Target, a DUF3303 domain-containing protein from the TACK group: MPTYIYFVLYKLKELSPEEEERARNEWEKITEEWPPEVRLIGVYDHAWGTEYNGIMVLESESMDSFTRFWKWFRDKVRWYVPETRTIIATKR

Starting antibody Fv, with VH and VL each numbered sequentially: VH: QVQLVQSGAEVKKPGSSVKVSCKASGYNFIFRYMHWVRQAPGQGLEWIGVIDPNTGEAAYNQKFKGRATITADKSTSTAYMELSSLRSEDTAVYYCAREEPIPFFQFHYFDVWGQGTLVTVSS VL: QIQLTQSPSSLSASVGDRVTITCSASSSIEYLYWYQQKPGKAPKAWIYKTNRLLSGVPSRFSGSGSGTDYTLTISSLQPEDFATYYCQQHSNGLFTFGGGTKVEIK

Backbone model:
Amino acid sequence: MPTYIYFVLYKLKELSPEEEERARNEWEKITEEWPPEVRLIGVYDHAWGTEYNGIMVLESESMDSFTRFWKWFRDKVRWYVPETRTIIATKR
Amino acid sequence: QVQLVQSGAEVKKPGSSVKVSCKASGYNFIFRYMHWVRQAPGQGLEWIGVIDPNTGEAAYNQKFKGRATITADKSTSTAYMELSSLRSEDTAVYYCAREEPIPFFQFHYFDVWGQGTLVTVSS
Amino acid sequence: QIQLTQSPSSLSASVGDRVTITCSASSSIEYLYWYQQKPGKAPKAWIYKTNRLLSGVPSRFSGSGSGTDYTLTISSLQPEDFATYYCQQHSNGLFTFGGGTKVEIK
């Protein structure tokens, strides 16, 4: 089965220190509940050449797994990640 | 509750090696980089290196390249730092420390530290 | 590899004094981080991203700077601020600490 790679370009709301603390605490819970079918490869600052603030790279063997993950994940982070664009590729 | 628990103090002879362990609990081990930092008595903090526990890839302060080896075991949530060819100036407290990253904000600081492991190198 | 030079290496000041610690980088960096360490304890993260206080850090602490020159300021020194302060930077996955500044209360 092919491995799908997801390049998620994202924009961020500017956060106060208190909001950053909230996001950090929420991230701990997110990582505890993280589904093993979707792998976080990395998060990269600066998407130079675009209007986005960074890139999150994920992998899965199933687009269905990614779709379920993304709905769940987006609902938890949308209060400070207002815009994303996902580019999907297959790994050769 | 997040904890980093390190192995106990060691007394070593010059020329030998030491391997310090750091057991992580209370968080998902593969989602945070693990660092090693040392502090000689009465001296400042010195960064040794880092491992990505997910991939096993490590990077080192150039001062320690060739002598330090940092590894991680995902199955036990444990990181290790081995320092070879020990000298008296390697006498220090060795800390493991967790980096505070979240996927959308790059926080390159160490939010949770182990209790430290004293390594004494003497003849 | 980027070097961080802290100044002074130690200082003595009275309760209520304004204290300023400097950290200079050998080349330009994006953000600087500060740690407080008390004797016999592991360091604690204190200031992140140059000027943002971690939770529980008193508002008398502030950070500033850009490029190569950074400062930590304590506006009105208190007895509990007796500690050693370290700056830290990150560049390309590599980390360095400054040499530390020991703050003693007269």

All structures and binding outcomes here are computed predictions, and none comes from an experiment.

## Variant 1

Problem: What do VH F31Y/P103F/F104I and VL R52Y do to the starting design?

Solution: The variant underperforms it by a wide margin in silico. In the starting design, VH F31 and P103 lie against target W27, VH F104 fills a hydrophobic pocket, and VL R52 pairs with target E20. The variant cannot be placed reliably on the target, so contacts cannot single out a cause.

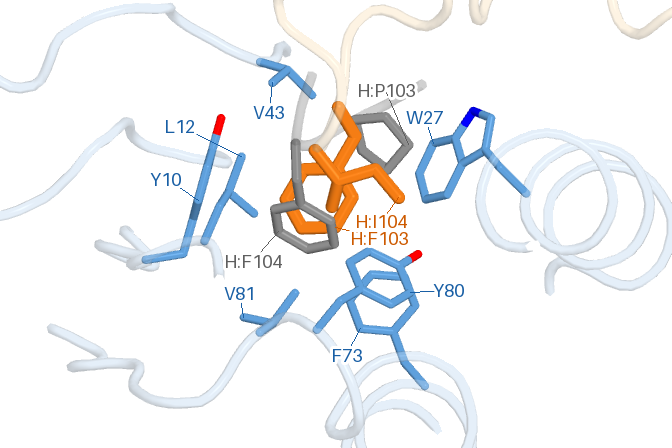
VH P103F/F104I near target Y10, W27 and Y80, with old side chains gray, new ones orange and target residues blue. In every panel, a dashed line is a polar contact in that particular model; the description keeps to bonds found in a majority of the models.

## Variant 2

Problem: How does the starting design respond to VH R98H/I102L/F104W/Y109D in CDR-H3?

Solution: It performs about the same in silico, and the mutations are dropped. VH H98 loses a salt bridge to target E28, while VH D109 forms one with target R24. VH L102 reaches target W27, and VH W104 stays in the pocket, hydrogen bonding to target Y80. Gains and losses may cancel.

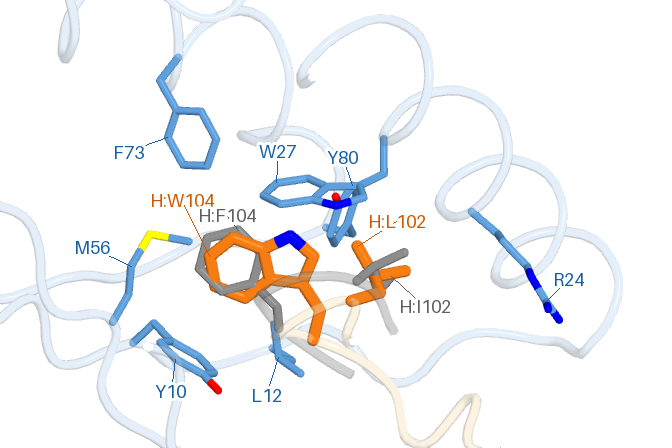
VH I102L/F104W with target Y10, R24, W27 and Y80.

## Variant 3

Problem: What comes of VH Y33P/Q106K, in CDR-H1 and CDR-H3?

Solution: This pair outperforms the starting design in silico and is kept. VH Q106 only grazes target V43 and D45, whereas lysine settles against the acidic D45. Complementary charge is a plausible reason, though VH P33, with no stable target contact, could contribute through loop shape.

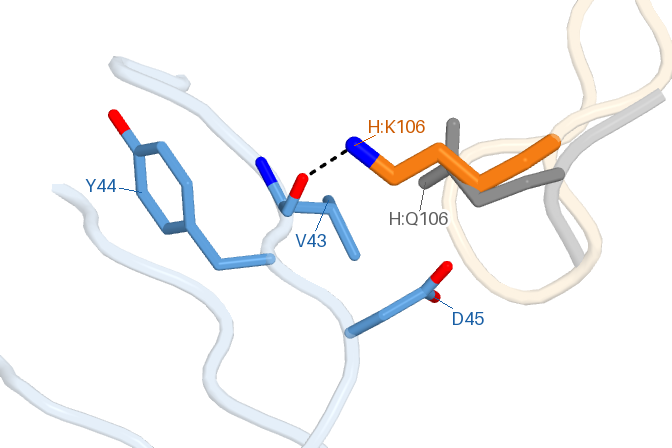
VH Q106K beside target V43, Y44 and D45.

## Variant 4

Problem: How does VH R32Y in CDR-H1 fare?

Solution: It outperforms the best design so far in silico and is carried forward. Arginine's salt bridge to target E28 gives way to a light touch on target E28 and T31. VH E100 also no longer sits near the like-charged E28, which may help offset the lost bridge.

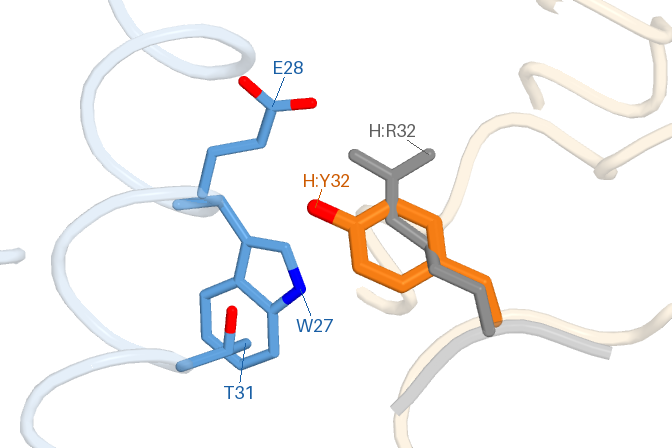
VH R32Y with target W27, E28 and T31.

## Variant 5

Problem: What follows from VH G26S/F31Y/F104L together with VL R52I?

Solution: In silico, the variant greatly underperforms the best design so far. VH L104 loses phenylalanine's contacts with target L12, M56, F73 and Y80. VL I52 gives up the salt bridge to target E20 and a hydrogen bond to the target L15 backbone. Both losses probably matter, though the CDR-H1 mutations may share the blame.

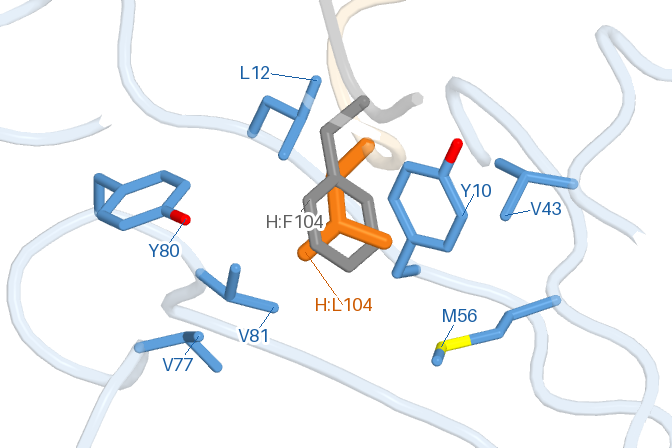
VH F104L among target Y10, L12, M56, V77 and Y80.

## Variant 6

Problem: What is the effect of two conservative mutations, VH K106R and framework VL Y48F?

Solution: Together they heavily underperform the best design so far in silico. VH R106 keeps the salt bridge to target D45, but VL F48 lacks the hydroxyl that hydrogen bonds to target E20 and R24. That loss is the likelier cause, although it is not tested alone.

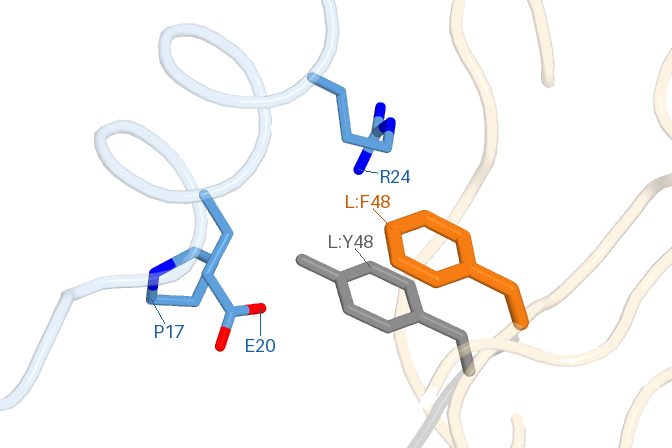
VL Y48F near target P17, E20 and R24.

## Variant 7

Problem: What happens when VH F107Y adds a hydroxyl to CDR-H3?

Solution: The variant underperforms the best design so far in silico. The ring still rests on target E20 but loses target R24, suggesting that in this version of the loop it shifts to accommodate the hydroxyl.

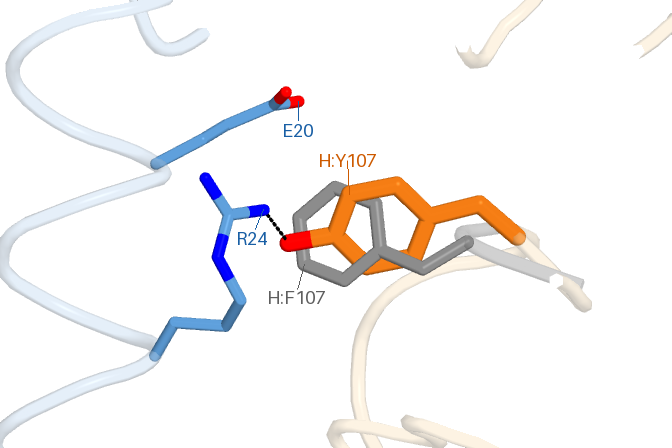
VH F107Y with target E20 and R24.

## Variant 8

Problem: How does VH E100P in CDR-H3 compare with the best design so far?

Solution: The two are about level in silico, so glutamate stays. Proline loses the contact with target R24, and nearby VH I102 and P103 shed contacts with target A23, W27 and V43. The contacts do not explain why this costs so little.

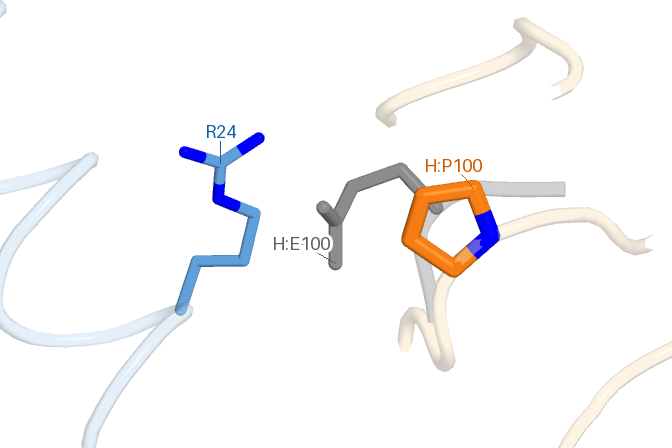
VH E100P beside target R24.

## Variant 9

Problem: What does VH P33D/P101H, spanning CDR-H1 and CDR-H3, change?

Solution: It roughly matches the best design so far in silico and is not kept. VH position 101 trades packing against target W27 for a backbone hydrogen bond to it, while VH position 33 still has no stable contact. VH F31 and Y32 now meet W27, perhaps balancing the lost salt bridge between VH K106 and target D45.

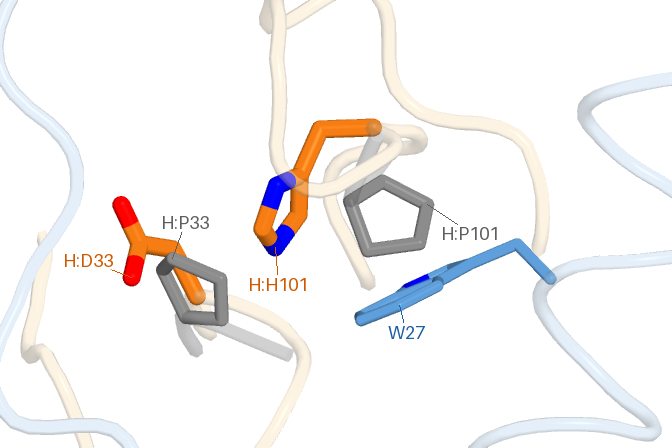
VH P33D/P101H with target W27.

## Variant 10

Problem: How does VL R52F in CDR-L2 do on its own?

Solution: It underperforms the best design so far in silico. Phenylalanine still touches target P17 but can neither pair with target E20 nor hydrogen bond to the target L15 backbone. This site appears to favor arginine's charge and hydrogen bond donors.

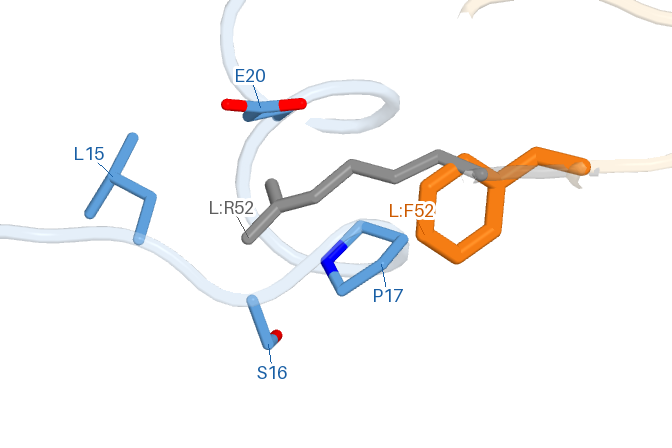
VL R52F near target L15, P17 and E20.

## Variant 11

Problem: What results from VH Y32L/I102V/Y109N plus VL S55D?

Solution: The combination sharply underperforms the best design so far in silico. VH N109 loses a hydrogen bond to target R24, and the shorter VH V102 no longer reaches target A23. VL D55 replaces a hydrogen bond to target E21 with a close approach of negative charges. Any of these could contribute, as could VH L32.

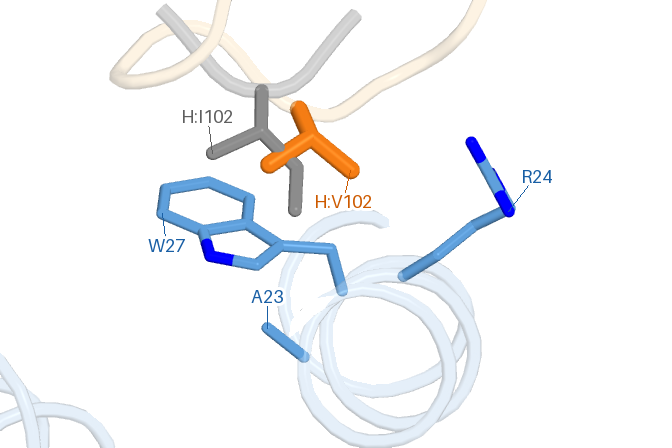
VH I102V with target A23, R24 and W27.

## Variant 12

Problem: Where does VH D52N/P103G, in CDR-H2 and CDR-H3, leave the design?

Solution: In silico it outperforms the best design so far, and both mutations are kept. Glycine only brushes target W27 and V43, where proline sits snugly, but neighboring VH I102 gains a backbone hydrogen bond to W27. A more flexible loop may allow this. VH N52 has no stable target contact, yet could act indirectly.

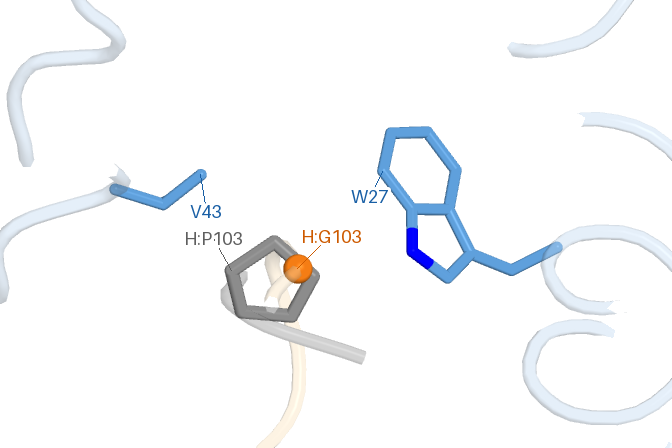
VH P103G beside target W27 and V43.

## Variant 13

Problem: How does VH E99Q/F107Y perform alongside VL L32I/L54E?

Solution: The set outperforms the best design so far in silico and is adopted. VH Y107 hydrogen bonds to target E20 and, unlike in variant 7, stays against target R24. The other mutated residues make no lasting target contact. They, or the mutations from variant 12, may position the ring differently, so tyrosine cannot take sole credit.

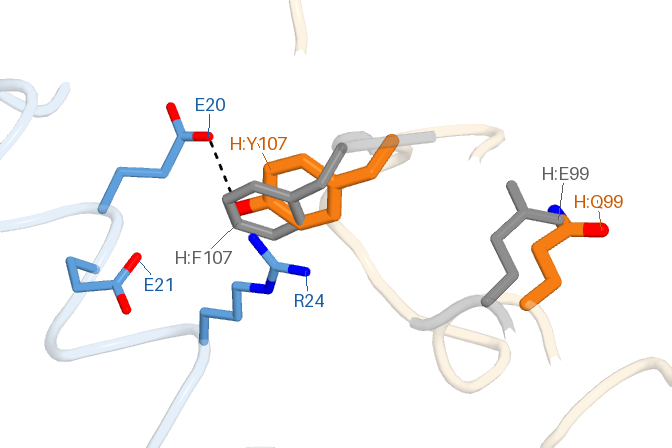
VH E99Q/F107Y with target E20, E21 and R24.

## Variant 14

Problem: What does VH T55M/G103T do in CDR-H2 and CDR-H3?

Solution: It underperforms the best design so far by a large margin in silico. VH M55 and T103 press closer to target I41 and W27 respectively, but VH I102 loses target L40 and VH Y109 stops packing against target R24. Branched threonine may distort the loop, though its effect is not separated from methionine's.

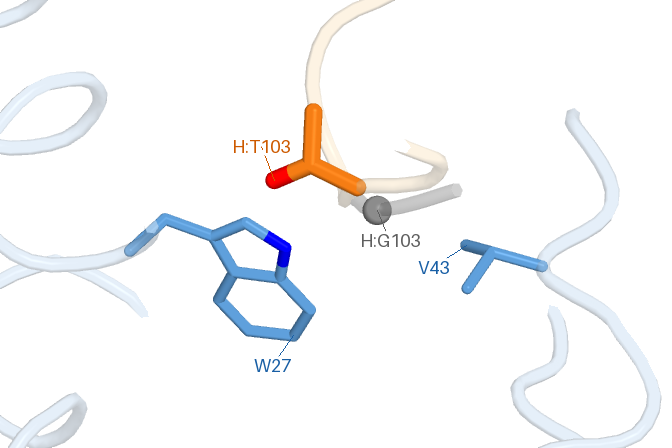
VH G103T near target W27 and V43.

## Variant 15

Problem: What is the outcome of VH F31R/F104W, in CDR-H1 and CDR-H3?

Solution: The pair greatly underperforms the best design so far in silico. Both positions keep their contacts and VH W104 adds a hydrogen bond to target Y80, but VH K106 loses its salt bridge to target D45. Since tryptophan is tolerated in variant 2, one suspect is the charge of VH R31 against hydrophobic target W34 and L40.

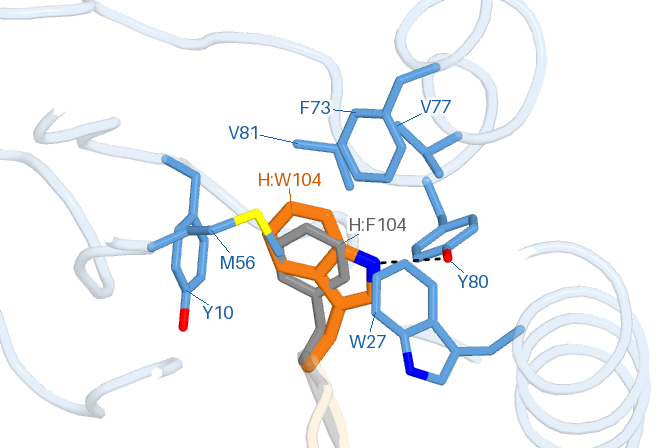
VH F104W among target Y10, W27, M56, F73 and Y80.

## What the target wants

The best design overall is variant 13, which far outperforms the start in silico and has a confidently predicted interface. It carries VH R32Y/Y33P/D52N/E99Q/P103G/Q106K/F107Y and VL L32I/L54E.

Final design: VH: QVQLVQSGAEVKKPGSSVKVSCKASGYNFIFYPMHWVRQAPGQGLEWIGVINPNTGEAAYNQKFKGRATITADKSTSTAYMELSSLRSEDTAVYYCARQEPIGFFKYHYFDVWGQGTLVTVSS VL: QIQLTQSPSSLSASVGDRVTITCSASSSIEYIYWYQQKPGKAPKAWIYKTNRLESGVPSRFSGSGSGTDYTLTISSLQPEDFATYYCQQHSNGLFTFGGGTKVEIK

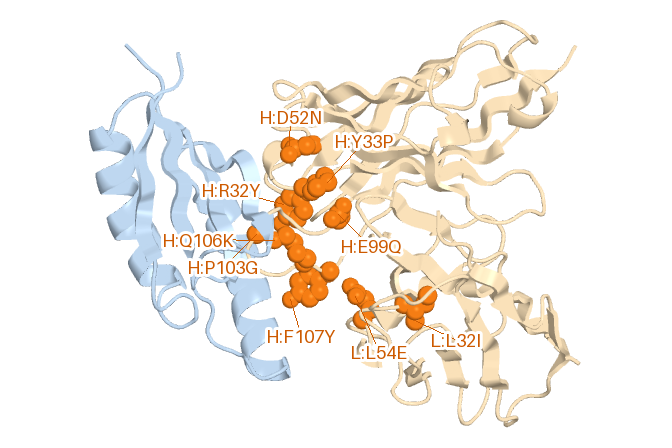
The final complex, with the target pale blue, the binder pale orange and side chains that differ from the start as orange spheres.

The predictions favor phenylalanine at two hydrophobic sites: VH 104, in the pocket lined by target Y10, L12, W27, M56, F73, Y80 and V81, and VH 31, against target T31, W34 and L40. Glycine at VH 103 appears to suit a loop in which VH I102 hydrogen bonds to target W27 through its backbone.

At the polar sites, they favor lysine at VH 106 opposite target D45, and positive VL K49 and R52 opposite target E20. Tyrosines at VH 109, VL 48 and, in suitable surroundings, VH 107 offer hydrogen bonds around target E20 and R24.

The predictions disfavor a hydrophobic replacement for VL R52. Less certainly, because these mutations come in groups, they disfavor aliphatic residues at VH 104, tyrosine or arginine at VH 31, phenylalanine or threonine at VH 103, loss of the VL Y48 hydroxyl, and an acid at VL 55 beside target E21.